Biochemist: The target is a bacterial DUF2971 domain-containing protein: MLKFYKYLPFTDGSKCILSQGTMKFSHYSEFNDPFDCKTAYDIDESMLYIESRPDIFKEVGRQLGLSPASCIQKKNKMLDGIRKSLKSGVFHDGIIGNVGICCLTKKPDNILMWSHYADNHAGFVVEFTTNNVNENMHMGNVEKKLFGWDVEYSANMPIIIAGTRNFNAVKKIFLTKSLDWEYESEYRVLAMKKGPGIHKFDQTMITRVIAGTKMSSNNYRELEILVNDLPERAGCRPRLTRAKMSTGQYKLETA

The starting nanobody is: QVQLQESGGGLVQPGGSLRLSCAASGRIPSNSIPSWFRQAPGKEREFVATAIPFIGVTFYADSVQGRFTVSRDNAKNTVYLQMNSLKPEDTAVYYCAILQIGVLFELESYWGQGTQVTVSS

Co-folded model of the target and the binder:
């Protein structure tokens, strides 16, 4: 059993995770790190690989209603455009813009994340419990079951060959961040078919909600009502707890 | 996911003009390829125009070259087809389509419901 967490401010939008069983899958441009989802392309290898994909040009020709002869004539113009757009970053932005990203973490007790993402400790954290995420990922259930991957942290952006058929290579675009973010211990769910938006998930995955140390009494009472309405999991109800400062240590108790 | 709705069709006399709009309900990625197609009664659907914005190229069918213009308003999430010097042969149901390119270059197309354009004296 694996546990993942989401830090949230106590807002109408954020409460939908409890009241509606929905979660936001963000477009990459909404992130606070301008380096997030950036990559370096091997331009020459990328163009060679794209040229080796006749299926791309055949399908684009079908969409455009072009004869096979016209597709061949327009191929070089398309290749030149792709090269320019890879150099400028326009093609990359279009490709990654189709993917919705839900950011979770492995840690419920990060003081900085409570400050940055949970309204200065006045918000809340949702705990999700799931089975091993290394099993087969099915396109239809990724968002519903929160199937995702750990983020890797590096000094260098990944180098990618555009048009590659290797999914493990491509997913590094979304799963590599600067070492400066390593303290977040991030886990990401990638909505590659549904894309960015508000998507339903299986609420029975919620096992606990943790109120921030500074949450107001009024907000806590409202949160308690929301948690009490959550579905049971194998006869067990989700718990509501409150984070507490440790005695004598710079540490949060979230048990 | 993109849902498409065309508008702006209607009845017009030969030599007239119409502007078709295709409003998208979802995000249109910059690598998407918006296209216009048309289908006259008893004929197969034919290509009219496309814009490939990430390479800065627009293609037109020979029958509409110089008379039709494709444009896009990203702020309004809308694609346009300006049709000038209309002829009776332009009478058809006009469809908007968007071809999306995924991270593994998987290709999916989305189609609108169509809007009727009738050119008659």
């Amino acid at each position: 059993m694996l546990k993942f967490y989401k830090y949230l401010p106590f807002t109408d939008g954020s409460k939908c995770i409890l009241s509606q069983g929905t979660m936001k899958f963000s477009h990459y441009s909404e992130f606070n790190d301008p380096f997030d989802c950036k990559t370096a392309y091997d331009i020459d290898e990328s163009m060679l690989y794209i040229e080796s994909r006749p299926d791309i040009f055949k399908e684009v020709g079908r969409q455009l209603g072009l004869s096979p002869a016209s597709c061949i004539q327009k191929k070089n113009k398309m290749l030149d455009g792709i090269r320019k757009s890879l150099k400028s970053g326009v093609f990359h932005d279009g490709i990654i813009g189709n993917v919705g990203i839900c950011c979770l973490t492995k840690k419920p007790d990060n003081i900085l994340m409570w400050s940055h993402y949970a309204d200065n400790h006045a918000g809340f954290v949702v705990e999700f419990t799931t089975n091993n995420v290394n099993e087969n990922m099915h396109m239809g259930n990724v968002e519903k079951k929160l199937f995702g991957w750990d983020v890797e942290y590096s000094a260098n952006m990944p180098i990618i060959i555009a048009g590659t058929r290797n999914f493990n290579a491509v997913k590094k675009i979304f799963l590599t961040k600067s070492l400066d973010w390593e303290y977040e211990s991030e886990y990401r769910v990638l909505a590659m078919k549904k894309g960015p938006g508000i998507h339903k998930f299986d609420q029975t995955m919620i096992t606990r909600v943790i109120a921030g140390t500074k949450m107001s009494s009024n907000n806590y009472r409202e949160l308690e009502i929301l948690v009490n309405d959550l579905p049971e999991r194998a006869g067990c109800r989700p718990r509501l707890t409150r984070a507490k400062m440790s005695t004598g240590q710079y540490k949060l108790e979230t048990a | 996911q993109v849902q498409l709705q065309e508008s702006g069709g209607g009845l017009v006399q030969p030599g007239g003009s119409l502007r078709l709009s295709c409003a998208a309900s979802g995000r249109i990625p910059s690598n998407s390829i918006p296209s216009w197609f048309r289908q006259a009664p008893g004929k197969e659907r034919e290509f009219v125009a496309t814009a490939i914005p990430f390479i800065g190229v627009t293609f037109y069918a020979d029958s509409v070259q110089g008379r039709f213009t494709v444009s896009r308003d990203n702020a309004k999430n809308t694609v346009y087809l300006q049709m000038n010097s209309l002829k009776p042969e332009d009478t058809a149901v006009y469809y908007c389509a968007i071809l999306q390119i995924g991270v593994l270059f998987e290709l999916e197309s989305y189609w609108g419901q169509g809007t009727q354009v009738t050119v008659s004296s």

Structural biologist: All structures and effects on binding here are computational predictions, not measurements.

Biochemist: Numbering the nanobody sequentially, what does F to W at position 105 do? This CDR3 residue rests against target I56, F91 and G163.

Structural biologist: It is predicted to be beneficial. W105 keeps those partners and adds target I50 and A162, so the larger ring probably fills this hydrophobic site better. This becomes the working design.

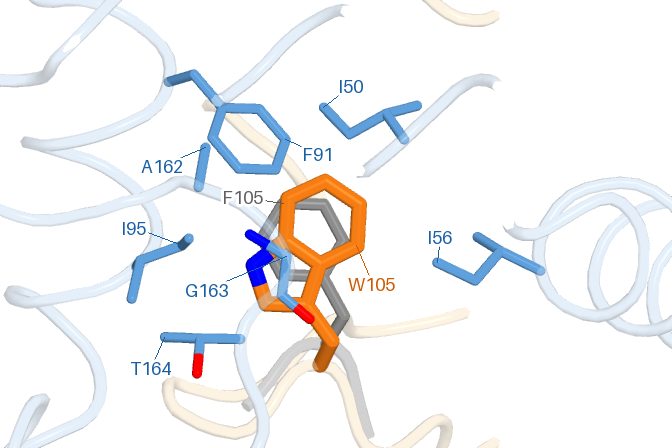
F to W at position 105 near target I50, I56, F91, A162 and G163, with the old side chain gray, the new orange and the target blue. In every panel, a dashed line is a polar contact in that particular model; the discussion ignores those that don't recur across predictions.

Biochemist: What about F to H at position 59, with G to L at position 102? F59, in CDR2, contacts target L66, S70 and K74; G102, in CDR3, grazes target I95 and N98.

Structural biologist: By the model, that design is less likely to bind. H59 retains only target L66, while L102 adds nothing. The smaller, more polar ring may cover this patch poorly, though the two effects cannot be separated.

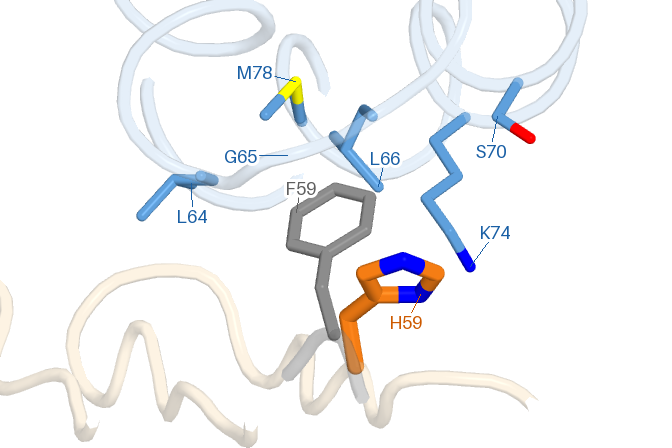
F to H at position 59, beside target L66, S70 and K74.

Biochemist: And T to Q at position 58, with I to N at position 101? T58 makes a backbone hydrogen bond to target K74, and I101 touches target F91.

Structural biologist: The pair is predicted to be severely deleterious, and the nanobody can no longer be placed reliably. Putting a polar amide by an aromatic ring could be costly, but no contacts are available to confirm that.

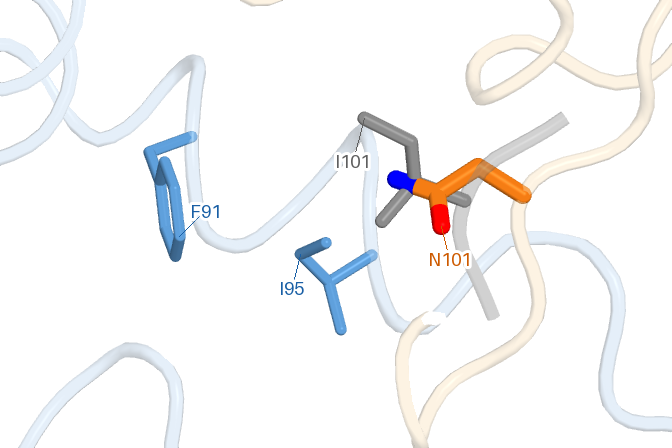
I to N at position 101, with target F91 and I95.

Biochemist: Take P to G at position 29 and L to F at position 99. P29, in CDR1, meets target G94; L99, in CDR3, meets target Q63 and L64.

Structural biologist: This is expected to be a stronger binder, and both mutations join the working design. F99 keeps the same partners. G29 has no stable contact, but nanobody N31 now hydrogen-bonds to the backbone of target G94. A looser CDR1, a broader side chain at 99, or both could be responsible.

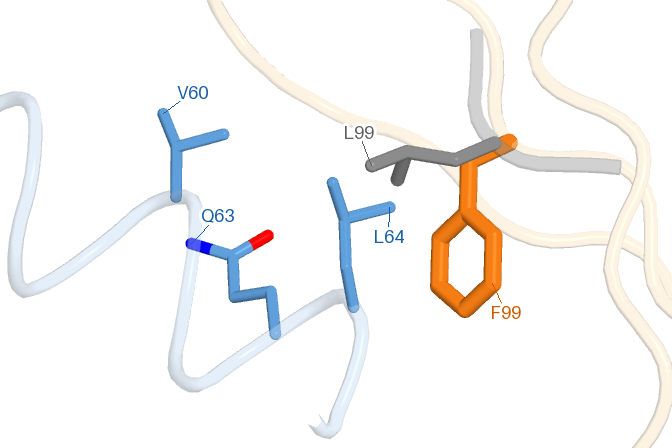
L to F at position 99, facing target V60, Q63 and L64.

Biochemist: How about I to V at position 55 and L to G at position 107? I55, in CDR2, lies on target M78, G81 and I82; L107, in CDR3, on target V60, Q63 and L64.

Structural biologist: Together they are predicted to be deleterious. V55 loses target M78, and G107 makes no lasting contact. Both mutations strip nonpolar surface from the interface, which plausibly explains it.

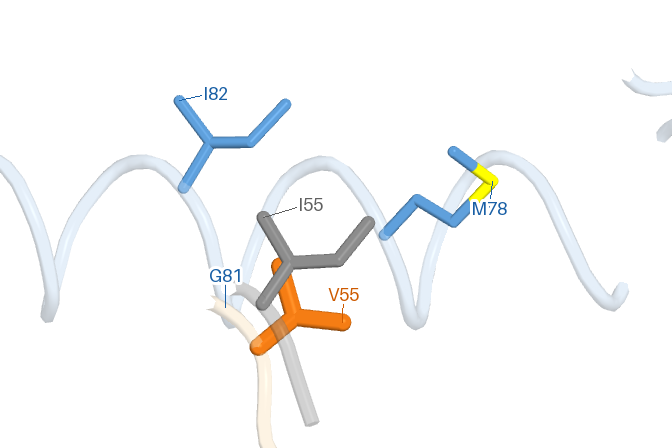
I to V at position 55, against target M78, G81 and I82.

Biochemist: Suppose we combine W to F at position 105 with L to I at position 107. W105 touches target I50, F91, A162 and G163, and L107 still covers target V60, Q63 and L64.

Structural biologist: A weaker binder is expected. F105 gives up target I50 and A162, consistent with the earlier comparison. I107 has no persistent partner despite matching leucine in size, so shape may matter there.

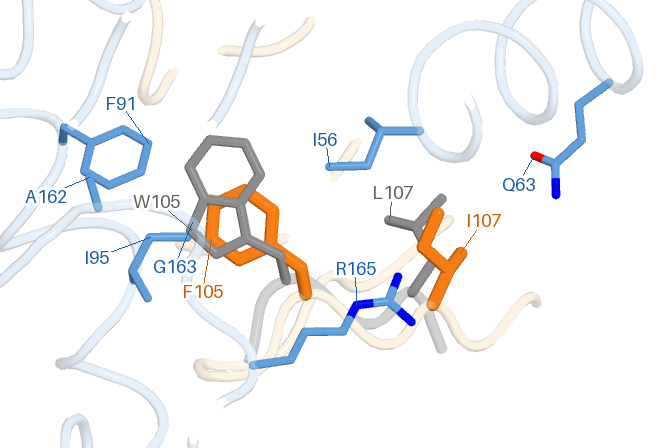
W to F at position 105 and L to I at position 107, with target Q63, F91, A162 and G163.

Biochemist: What does F to L at position 99 do alone? The ring sits against target Q63 and L64.

Structural biologist: It makes binding less likely, by the model. L99 holds only target Q63, and nanobody S30 and N31 lose their hydrogen bonds to target G94. So F99 contributes when G29 is present, perhaps by setting how the whole nanobody sits.

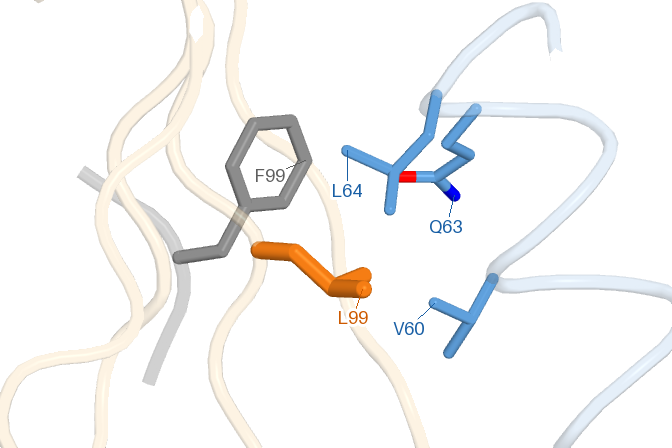
F to L at position 99, near target V60, Q63 and L64.

Biochemist: And I to T at position 55, where isoleucine spans target M78, G81 and I82?

Structural biologist: That mutation is predicted to be deleterious. T55 loses target I82, and the same two CDR1 hydrogen bonds disappear. Like valine, threonine seems too short to span this helical patch, and it is more polar too.

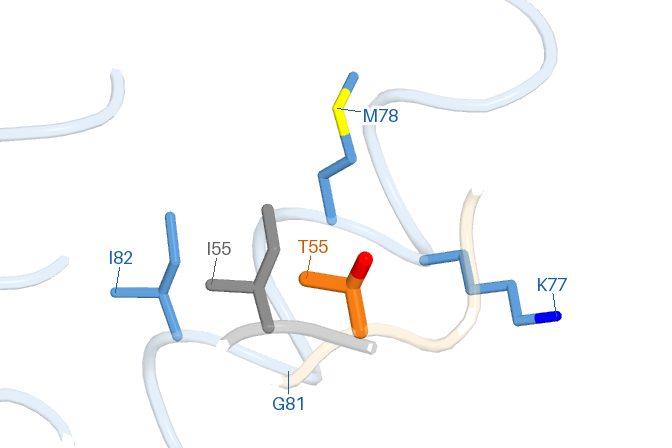
I to T at position 55, alongside target M78, G81 and I82.

Biochemist: What of T to I at position 58, whose backbone bonds to target K74?

Structural biologist: The predicted effect is neutral, and the working design keeps threonine. I58 makes the same hydrogen bond, presumably because a main-chain interaction needs no side-chain hydroxyl.

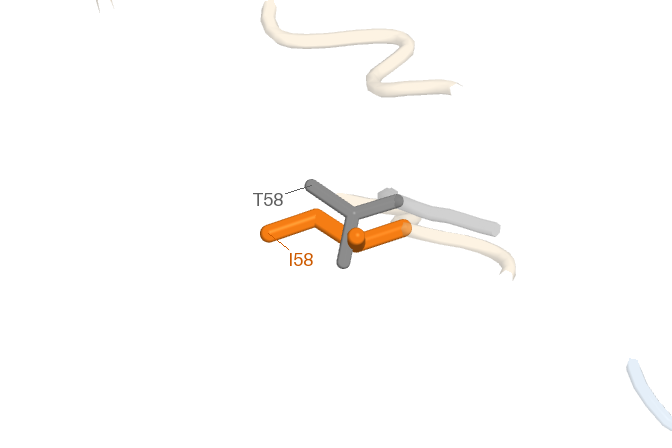
T to I at position 58, with no target residue close enough to draw.

Biochemist: Consider V to Y at position 103. This CDR3 valine nestles against target I95, V170 and F174.

Structural biologist: By the model, it is about as likely to bind, so valine stays. Y103 trades target F174 for F167 and M192, while nanobody N31 and F54 each lose a hydrogen bond. Gains and losses may cancel.

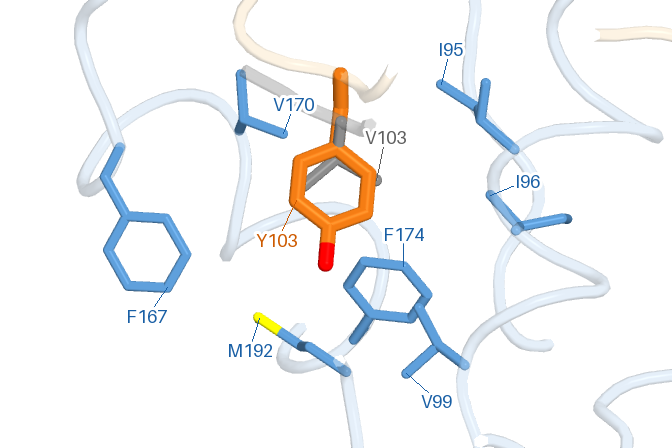
V to Y at position 103, among target I95, F167, V170, F174 and M192.

Biochemist: What about F to Y at position 59, with L to Q at position 107? F59 now reaches target L66, S70, K74 and M78; L107 reaches target V60, Q63 and L64.

Structural biologist: We should expect a much weaker binder. Y59 keeps only target K74, and Q107 replaces its packing with a hydrogen bond to target Q63. The added polar groups probably compensate poorly for the lost hydrophobic contact.

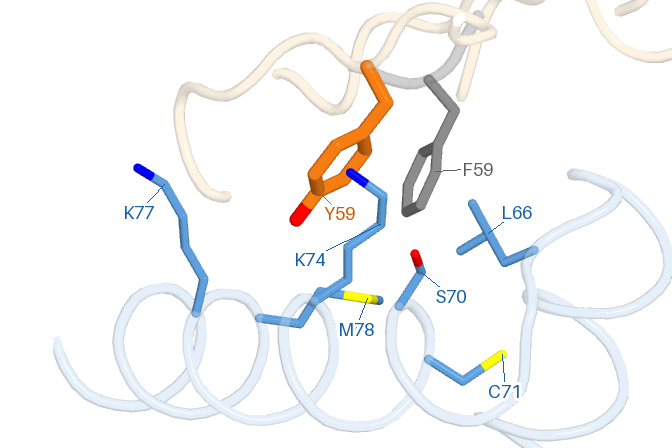
F to Y at position 59, near target L66, S70, K74 and M78.

Biochemist: Then G to V at position 102, with L to Y at position 104? G102 skims target I95. L104 contacts target R165, F167 and V170, with a backbone hydrogen bond to R165.

Structural biologist: This design is far less likely to bind, by the model. V102 stays marginal, and Y104 keeps the packing but loses the hydrogen bond. CDR3 may be displaced, though the contacts hardly explain so large a drop.

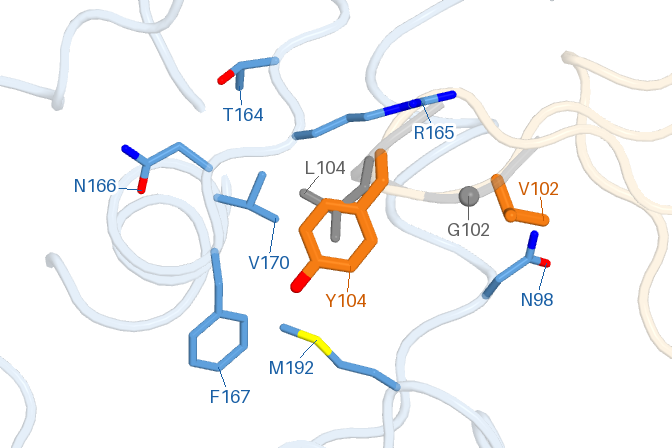
L to Y at position 104 and G to V at position 102, with target N98, R165, F167 and V170.

Biochemist: How do T to S at position 50 and F to A at position 59 fare? T50 just brushes target L66, while F59 covers target L66, S70, K74 and M78.

Structural biologist: They are predicted to be strongly deleterious. S50 only grazes target L64, and A59 makes no consistent contact. Removing the ring is the likelier cause, since threonine touched so little.

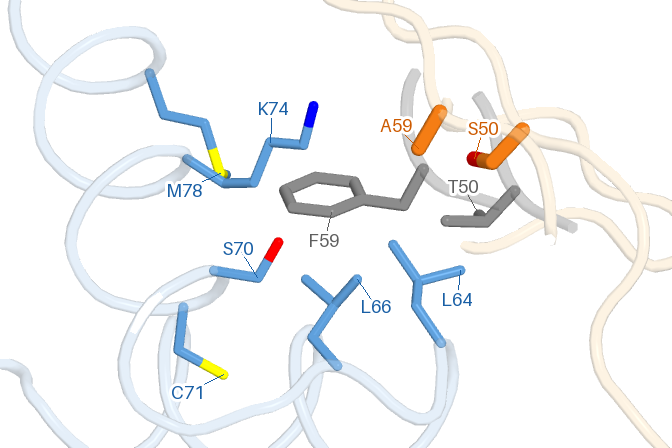
F to A at position 59 and T to S at position 50, by target L64, L66, K74 and M78.

Biochemist: In CDR1, take N to I at position 31 and I to Y at position 33. N31 contacts target G94 and I95, hydrogen-bonding to the G94 backbone; I33 touches target L64.

Structural biologist: The expected result is a far weaker binder. I31 adds target F91 but cannot make that side-chain hydrogen bond, and Y33 swaps target L64 for a hydrogen bond to Q63. Each position may now have the wrong polarity for its neighbors.

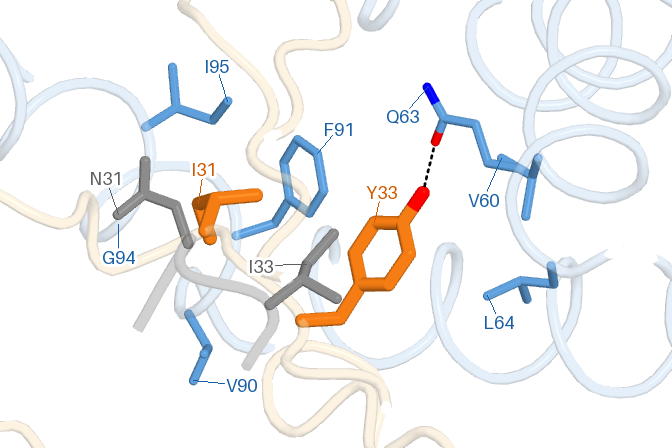
N to I at position 31 and I to Y at position 33, with target Q63, L64, F91 and G94.

Biochemist: And N to D at position 31, with L to Y at position 104? Again, N31 bonds to target G94 and touches I95; L104 engages target R165, F167 and V170.

Structural biologist: Binding becomes less likely, by the model. Y104 keeps its backbone bond this time and adds target M192, but D31 merely touches target G94. Aspartate cannot donate a hydrogen bond as asparagine does, which may be the cost, although tyrosine could share the blame.

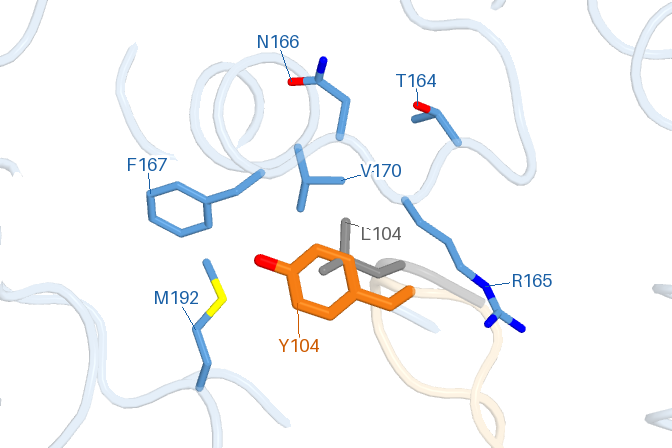
L to Y at position 104, next to target R165, F167, V170 and M192.

Biochemist: What about G to R at position 56 and G to Y at position 102? G56, in CDR2, only skims target K77, as G102 does target I95.

Structural biologist: The pair is predicted to be beneficial, and both are kept. The nanobody shifts, with R56 against target V90 and Y102 against target K193. Nanobody R27 gains a hydrogen bond to target N98, and N31 now bonds to target G94 backbone to backbone. The long side chains may reach surface that glycine cannot, but neither can be credited alone.

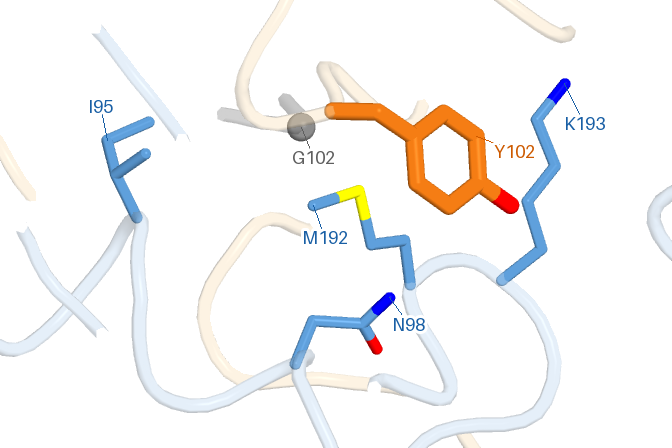
G to Y at position 102, with target I95, N98, M192 and K193.

Biochemist: Which design is best overall?

Structural biologist: That one, carrying G29, R56, F99, Y102 and W105. Its modelled interface is confident, and it is expected to be a much stronger binder than the start: QVQLQESGGGLVQPGGSLRLSCAASGRIGSNSIPSWFRQAPGKEREFVATAIPFIRVTFYADSVQGRFTVSRDNAKNTVYLQMNSLKPEDTAVYYCAIFQIYVLWELESYWGQGTQVTVSS

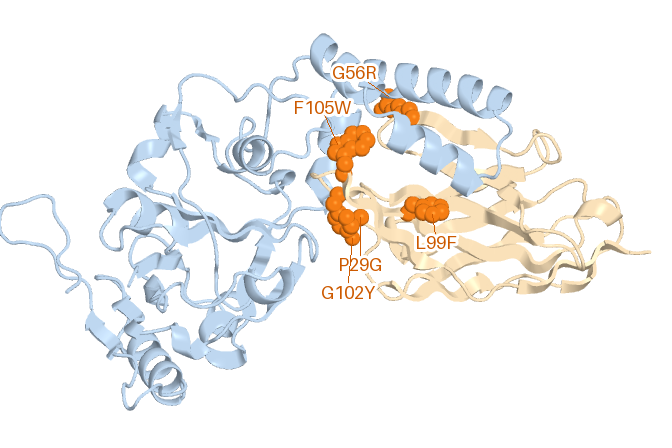
The whole final complex, target pale blue and nanobody pale orange, with side chains that differ from the start as orange spheres.

Biochemist: So what does this target want from a binder?

Structural biologist: The predictions favor broad hydrophobic contact. In CDR3, that means tryptophan at 105 against target I56, F91 and G163, with V103 and L104 around target V170. In CDR2, it means isoleucine at 55 across target M78, G81 and I82, and phenylalanine at 59 by target K74 and M78. Phenylalanine also beats leucine at 99, at least before the shift.

Around that core, they favor CDR1 hydrogen bonds to target G94 and N98, and R56 with Y102, in a pose where nanobody E108 forms a salt bridge with target K193. Position 58 tolerates isoleucine, and 103 tyrosine. They argue against shrinking 55 or 105 and, from paired mutations only, against replacing N31, F59, L104 or L107, or trading hydrophobic packing for polar groups.